Working Through a Nanobody Interface, One Substitution at a Time

The target is an acyl-CoA thioester hydrolase from Marinilabiliaceae.

Target sequence: MRFSDVDGFGHINNGVYNDYYDLGRMYYMRDVLGWLPGDPARDDQLVVVHTETDFFRQIFLGQSIYVLTSVVDLGNRSLKMHQWLIEEGTDQPLSVCKSVMSCFRRSTGTSFPLPDEWRKAINNFETPR

Starting nanobody, with residues numbered sequentially along the chain: QVQLVESGGGLVQAGGSLRLSCAASGFTIIRALVAWYRQAPGKEREWVAAISPLAGDTRYADSVKGRFTISRDNAKNTVYLQMNSLKPEDTAVYYCNVIRIGRDYELERYWGQGTQVTVSA

Predicted starting complex, target first:
Amino acid sequence: MRFSDVDGFGHINNGVYNDYYDLGRMYYMRDVLGWLPGDPARDDQLVVVHTETDFFRQIFLGQSIYVLTSVVDLGNRSLKMHQWLIEEGTDQPLSVCKSVMSCFRRSTGTSFPLPDEWRKAINNFETPR
Amino acid sequence: QVQLVESGGGLVQAGGSLRLSCAASGFTIIRALVAWYRQAPGKEREWVAAISPLAGDTRYADSVKGRFTISRDNAKNTVYLQMNSLKPEDTAVYYCNVIRIGRDYELERYWGQGTQVTVSA
């Protein structure tokens, strides 16, 4: 946790919340889709194009945070995620984030349809067994 | 219907070991934050250990670090708490707690009924 992550009252600024949400999305893409973020050879990208974040409780320096991530909707060229930040130990909700990710080609700057491979992986993961 | 069934509690001598199980049905355990809590008579419920969804990162209360291990078996849809080098102070009812994103994408919380662990001197 960086010093700039704390305001004058020992609270974490909103930018740090976004860092947690970014990690949650990265883990989802890696573990569900087999997609490794930051691979410069990979032209097919899944990028955040919209977020809405609600903050319920302030975070203090030294707290541990879990992020929960779920895909809630699959579009033709996009998907929507809901994510929650949870305080370790108390399991109290700290924040919720709703986001939209779009399929985007690095080389052309244009969208592409959500690959069937990704769609199947997400559906399998999100469906109750 | 979401269910959590704890098992594996019992009476054990100090220095012994027990393995608690939390078997889940009605949802896939890898999607959830799973934690163990415990409550001794006359005390407040305290957090013991947790395992994160997907990646499976583990965290422990200072009082149990090095003695307890939380793990997840996705094929059996079960989370375990391996408790080694048990002390009388570990005597408590142990509860499994699950936090997940539910069908309406609201946060859902579930508790098991608990399993008694008694550590004799």

Every structure and every binding outcome described here is computed by a structure prediction model, which scores the interfaces it builds; nothing has been measured in the laboratory.

Problem: Round 1 makes three substitutions in CDR3 of the starting nanobody: Asn97Ser, Ile99Pro and Glu106Asp. How does the interface respond?

Solution: Predicted binding is reduced, and the starting design remains the current lead. In that design the binder's Ile99 packs against Ile86 and Asp91 of the target, while Asn97 and Glu106 make only marginal contact, with Asp91 and Trp84. The model finds no reliable placement for the variant, so its new contacts cannot be read. Ile99 has the most to lose, which may make Ile99Pro the costly change, but the three are not separated.

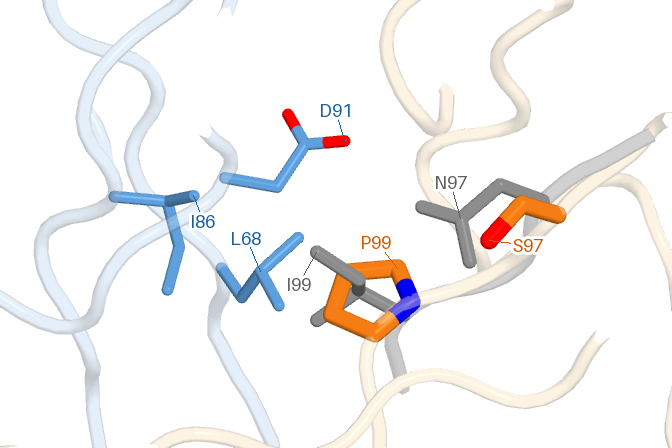
Close-up of Ile99Pro and Asn97Ser laid onto the earlier design's pose, with the old side chains gray, the new ones orange and target residues Leu68, Ile86 and Asp91 blue. Each close-up shows one of several predicted models, with close polar atoms joined by dashes; a bond that most other predictions lack is treated as absent in the text.

Problem: Round 2 combines Ala35Val in CDR1 with Ile101Thr and Tyr105Arg in CDR3. Can the interface take all three?

Solution: It comes out with reduced predicted binding, so the current lead stays. Ile101 is a greasy anchor in that lead, packing on the target's Leu68, Thr69, Ser70 and Trp84. Tyr105 packs on Val72 and His82, and its side chain hydrogen-bonds to the backbone of Val72. Ala35 only grazes Asp91. Again the variant has no dependable pose. Threonine is smaller and more polar than isoleucine, so weaker packing at 101 is a plausible part of the loss, though the other two changes may share it.

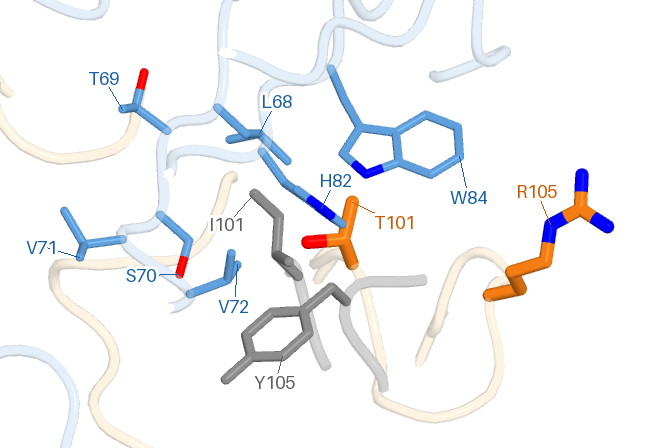
Close-up of Tyr105Arg and Ile101Thr laid onto the earlier design's pose, with target residues including Leu68, Val72, His82 and Trp84.

Problem: Round 3 turns to CDR2, with Pro53Lys and Arg59Tyr. What do a new charge at 53 and a lost one at 59 do?

Solution: Predicted binding drops, and the pair is not carried forward. In the current lead, Pro53 packs on the target's Leu68. Arg59 does more: it hydrogen-bonds to Ser64, packs on Tyr66 and Glu88, and forms a salt bridge with Glu88. No trustworthy placement emerges for the variant. Tyrosine has no positive charge to offer Glu88, which probably hurts, but the part played by Lys53 remains unknown.

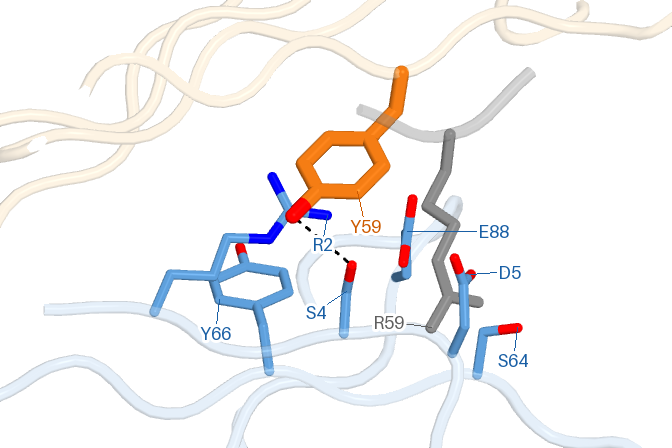
Close-up of Arg59Tyr, with target residues including Ser64, Tyr66 and Glu88.

Problem: Round 4 is a single, conservative substitution in CDR2: Leu54Val. Does trimming this side chain matter?

Solution: Yes; the model gives reduced predicted binding, and Leu54 is kept. Leu54 packs on Tyr28 and Phe125 of the target. Valine is also greasy but smaller, so some of that packing could be lost. Without a confident pose for the variant, the contacts cannot confirm it.

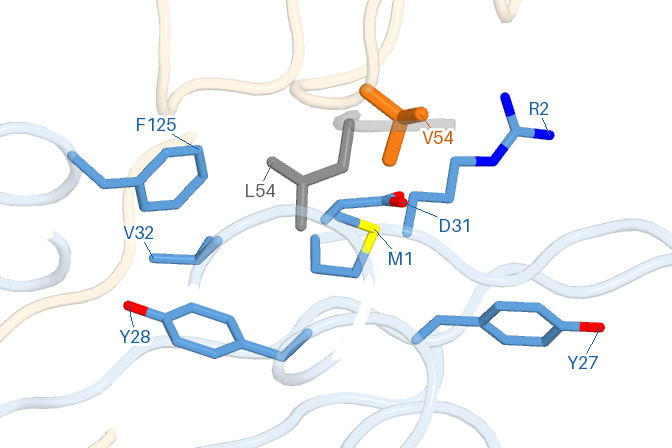
Close-up of Leu54Val, with target residues including Tyr27, Tyr28 and Phe125.

Problem: Round 5 replaces two leucines with polar residues: Leu33Lys in CDR1 and Leu54Asn in CDR2. Is the interface better or worse off?

Solution: Predicted binding is greatly improved, and this design becomes the current lead. Leu33 packs on the target's Tyr66 and Ile86; Lys33 still packs on Tyr66 and adds salt bridges with Glu88 and Asp91. Asn54 packs on Tyr27 instead of Tyr28 and Phe125. Elsewhere, Tyr105 gains a backbone hydrogen bond to Trp84, while Tyr37 loses its hydrogen bonds to Gly89 and Asp91, and Trp47 its packing on Glu88. A positive charge facing two acidic residues is the likeliest reason for the gain, although this round does not separate it from Asn54.

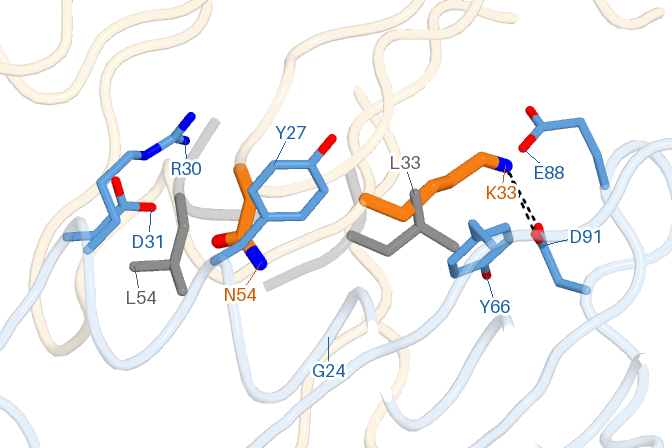
Close-up of Leu33Lys and Leu54Asn, with target residues including Tyr27, Tyr66, Glu88 and Asp91.

Problem: Round 6 reverses the new charge with Lys33Glu, and adds Arg100Phe and Tyr105Trp in CDR3. What follows?

Solution: Predicted binding is sharply reduced, and the current lead stands. Lys33 has its salt bridges with the target's Glu88 and Asp91 to lose; Arg100 merely brushes Leu68; Tyr105 packs on Val72 and His82 and makes backbone hydrogen bonds to His82 and Trp84. The variant cannot be placed with confidence. Glutamate at 33 would set a negative charge near two others, an expected penalty, but the CDR3 changes may also contribute.

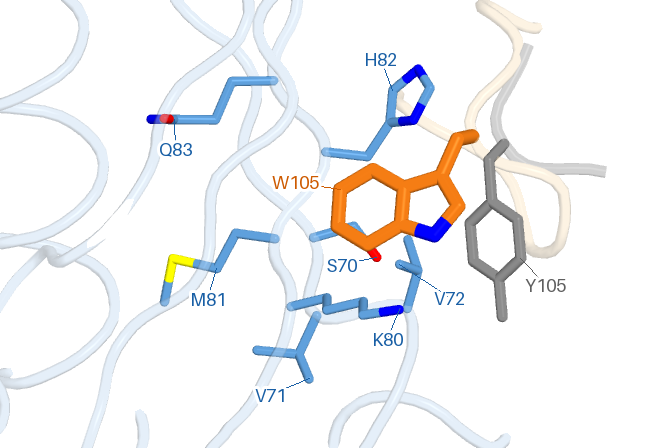
Close-up of Tyr105Trp laid onto the earlier design's pose, with target residues including Val72 and His82.

Problem: Round 7 tests one greasy residue against another in CDR3: Leu107Phe. Is the larger, aromatic side chain an advantage?

Solution: Not here: predicted binding is reduced, and Leu107 stays. Both side chains pack on the target's Trp84, Ile86 and Pro93. Nearby, Arg109 trades a hydrogen bond to the backbone of Asp91 for packing on that residue. Since the contacts at 107 are the same, they do not explain the result; phenylalanine's extra bulk may simply fit less well.

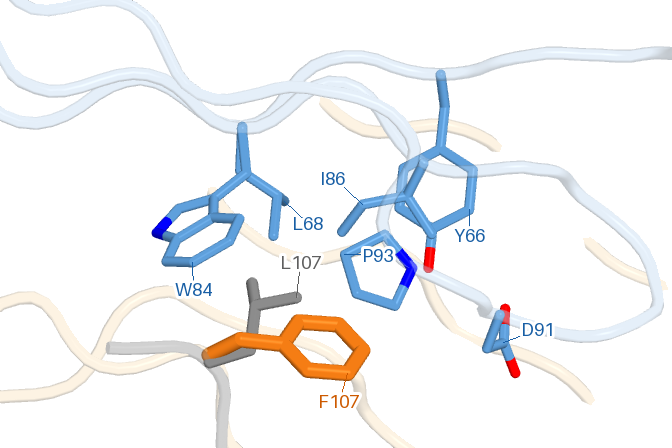
Close-up of Leu107Phe, with target residues including Trp84, Ile86 and Pro93.

Problem: Round 8 puts an aromatic residue at the charged position, Lys33Phe, together with Arg100Leu in CDR3. Can greasy contact stand in for charge?

Solution: The model says no, with predicted binding much reduced, and neither substitution is kept. Lys33 packs on the target's Tyr66 and holds salt bridges with Glu88 and Asp91, whereas Arg100 hardly meets Leu68. The variant's pose is too uncertain to interpret. Phenylalanine cannot answer the two acidic residues, which is a likely reason, with Arg100Leu as an unresolved second factor.

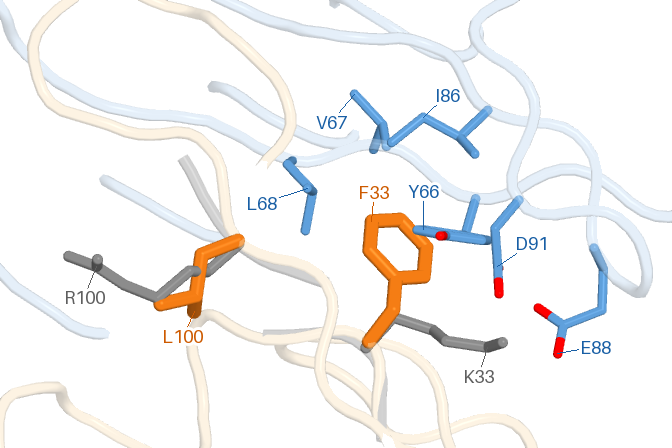
Close-up of Lys33Phe and Arg100Leu laid onto the earlier design's pose, with target residues including Tyr66, Leu68, Glu88 and Asp91.

Problem: Round 9 changes neighbors in CDR1: Ile30Pro and Arg31Lys. How sensitive is this edge of the interface?

Solution: Predicted binding is essentially unchanged, and the current lead is retained. Pro30 keeps the packing on the target's Phe125 but gives up Asp31. Lys31 does what Arg31 did, packing on Phe125 and pairing with Glu126, as its matching positive charge would suggest. New hydrogen bonds appear from Gly26 to Arg129, Thr28 to Thr127 and Trp47 to Glu88, while Arg109 loses the one to the backbone of Asp91.

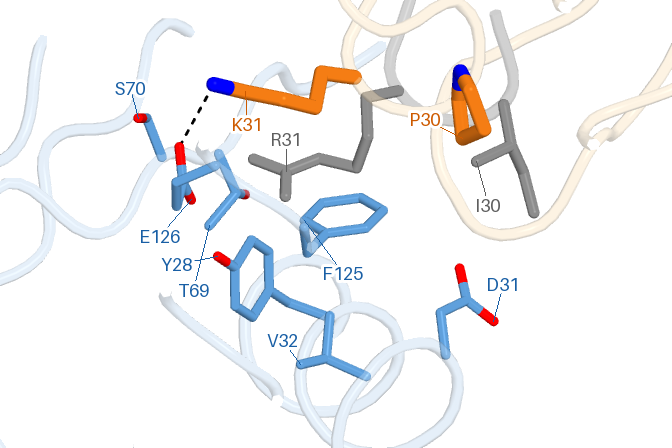
Close-up of Arg31Lys and Ile30Pro, with target residues including Asp31, Phe125 and Glu126.

Problem: Round 10 removes a whole side chain from CDR3: Tyr105Gly. What is that tyrosine worth?

Solution: Predicted binding is improved without it, and the glycine design becomes the current lead. Tyr105 packs on the target's Val72 and His82. Gly105 gives that up but keeps the backbone hydrogen bonds to His82 and Trp84. The salt bridge between the binder's Arg31 and Glu126 also disappears. A small residue seems to suit this spot, with the backbone doing the useful work.

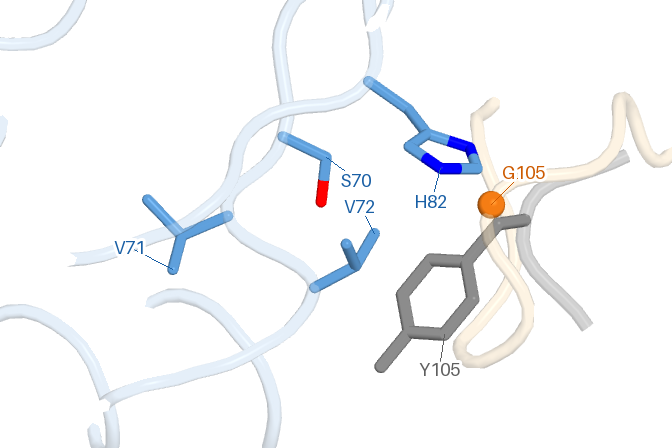
Close-up of Tyr105Gly, with target residues including Val72 and His82.

Problem: Round 11 puts a side chain back with Gly105Thr and makes its neighbor greasy with Glu106Ile. Does CDR3 accept them?

Solution: Predicted binding falls heavily, and the current lead is unchanged. Thr105 packs on the target's Val72 and His82 but keeps only the backbone hydrogen bond to Trp84, not the one to His82. Ile106 finds no lasting contact, where Glu106 had just touched Trp84. Arg109 gains packing on Asp91, and Arg59 loses its packing on Glu88. The lost backbone bond may matter, but the two substitutions are not separated.

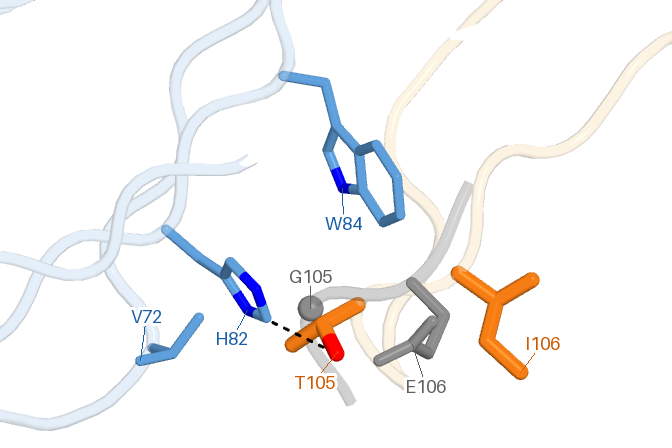
Close-up of Gly105Thr and Glu106Ile, with target residues Val72, His82 and Trp84.

Problem: Round 12 joins Asn54Arg in CDR2 to Ile99His and Arg109His in CDR3. What does the interface make of them?

Solution: Predicted binding is far lower, so none is carried forward. Arg54 packs on the target's Tyr27, as Asn54 did. His99 keeps Asp91 and adds packing on Ile86 and a hydrogen bond to Tyr66. His109, however, has no steady contact, where Arg109 hydrogen-bonds to the backbone of Asp91. In CDR1, Arg31 gains Glu126, while Thr28 lets go of Phe125 and Ile30 of Asp31. Losing Arg109 is a reasonable suspect, though not an isolated one.

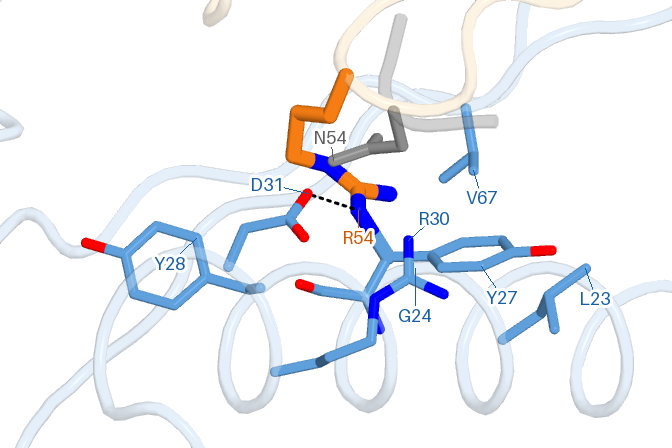
Close-up of Asn54Arg, with target residues including Tyr27, Tyr28 and Asp31.

Problem: Round 13 pairs Pro53Leu in CDR2 with Gly105Asn in CDR3. Do larger side chains add useful contact?

Solution: They do not; predicted binding is much reduced, and the current lead holds. Pro53 packs on the target's Tyr66 and Leu68, but Leu53 only skims Asp31. Asn105 packs on His82 and loses the backbone hydrogen bonds to His82 and Trp84. Arg31 gains several contacts with Glu126, while Thr28 loses packing on Phe125 and Ile30 on Asp31. Lost contacts at both substituted positions fit the drop, but their shares are unknown.

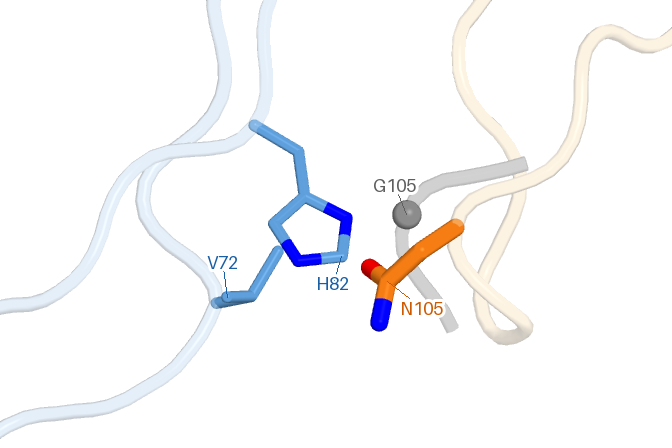
Close-up of Gly105Asn, with target residues Val72 and His82.

Problem: Round 14 makes Pro53Ala and Asn54Leu, both in CDR2. Does restoring leucine at 54 help or hurt?

Solution: Neither, on this evidence: predicted binding is about the same, and the current lead is kept. Ala53 barely reaches the target's Leu68, losing most of proline's packing. Leu54 packs on Tyr28 and Phe125 instead of Tyr27. Arg31 regains Glu126 and Tyr37 the backbone of Gly89, while Thr28 loses Phe125 and Ile30 loses Asp31. Gains and losses may roughly cancel.

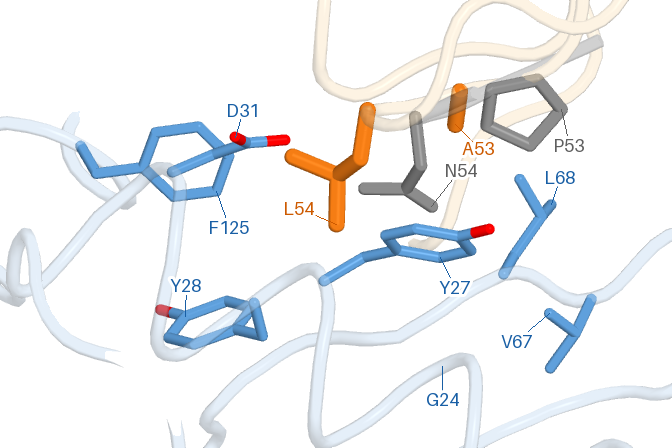
Close-up of Asn54Leu and Pro53Ala, with target residues including Tyr27, Tyr28, Leu68 and Phe125.

Problem: Round 15 alters Thr28Asn and Arg31Val in CDR1 and Ile99Leu in CDR3. What does the trio do?

Solution: Predicted binding is improved, and all three enter the current lead. Asn28 repeats threonine's contacts with the target's Phe125. Val31 keeps packing on Phe125 but drops Tyr28 and the salt bridge arginine made with the target's Asp31. Leu99 keeps Asp91 and adds Leu68. Arg109 exchanges its backbone hydrogen bond for packing and a salt bridge with Asp91. The added greasy contact at 99 may help, but the credit cannot be divided.

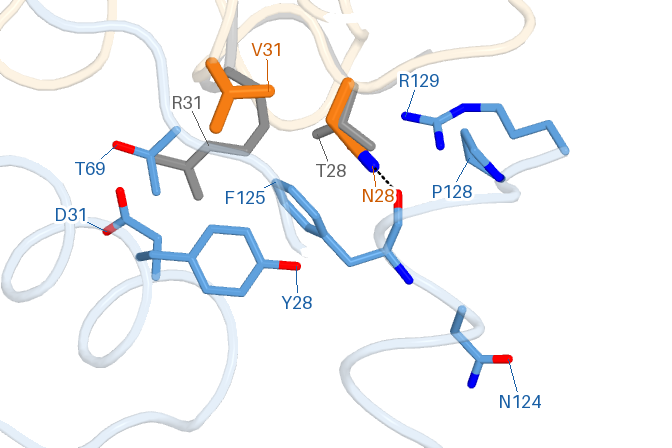
Close-up of Arg31Val and Thr28Asn, with target residues including Tyr28, Asp31 and Phe125.

Problem: Round 16 tries Gly105Asn in CDR3 on its own. Is asparagine acceptable here without a partner?

Solution: Predicted binding is reduced, and glycine stays. Asn105 packs on the target's Val72 and His82 and even keeps both backbone hydrogen bonds. Asn54 gains hydrogen bonds to Arg30 and Asp31, and Ala55 packs on Tyr27. The contacts therefore do not explain the loss, though it agrees with the preference for a very small residue here.

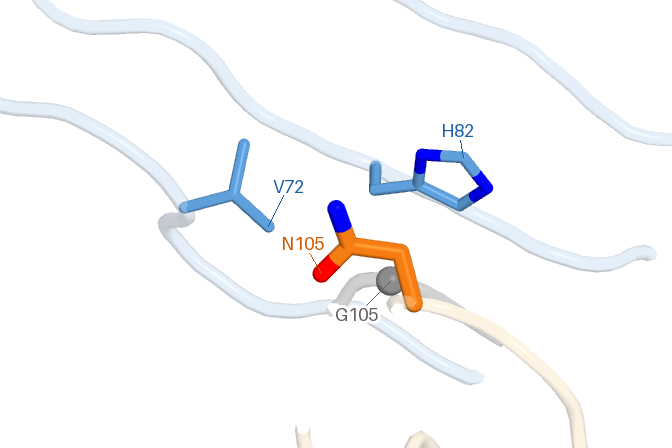
Close-up of Gly105Asn, with target residues Val72 and His82.

The best design overall is the one from round 15. It carries Thr28Asn, Arg31Val, Leu33Lys, Leu54Asn, Ile99Leu and Tyr105Gly, and its predicted binding is far better than the starting design's.

Final sequence: QVQLVESGGGLVQAGGSLRLSCAASGFNIIVAKVAWYRQAPGKEREWVAAISPNAGDTRYADSVKGRFTISRDNAKNTVYLQMNSLKPEDTAVYYCNVLRIGRDGELERYWGQGTQVTVSA

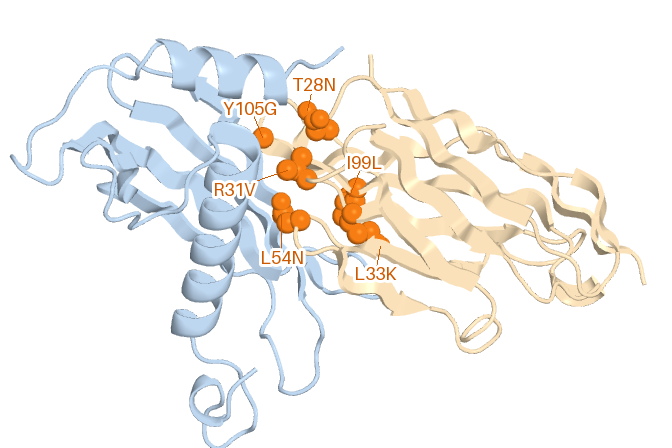
The whole final complex, with the target pale blue, the binder pale orange and the side chains that differ from the start shown as orange spheres.

What does this target want from a binder? The predictions favor a positive charge at 33, near the target's Glu88 and Asp91: lysine arrives with the largest gain, and glutamate or phenylalanine there, each in combination, comes with a large loss. Arginine at 59 and 109 appears to serve the same acidic patch, though each was replaced only alongside other changes.

At 105 they favor glycine. Tyrosine and asparagine are each worse in single comparisons, and threonine fares badly in a pair, so added packing on Val72 and His82 is not a reliable goal.

Greasy, well-fitted side chains suit the strand surface around Leu68, Trp84 and Ile86. Leucine beats phenylalanine at 107, isoleucine at 101 is best left alone, and leucine at 99 belongs to an improving set. Proline at 53 packs well; alanine is tolerated alongside Leu54, while lysine and leucine appear only in losing pairs.

Position 54 depends on its surroundings: asparagine and leucine can both serve, but valine was worse in the starting design. In CDR1, positions 28, 30 and 31 lie against Phe125 and seem more forgiving, and a charge at 31 is not essential. Above all, the predictions advise against placing negative charge at 33, bulk at 105, or polar residues where the strands offer a greasy surface.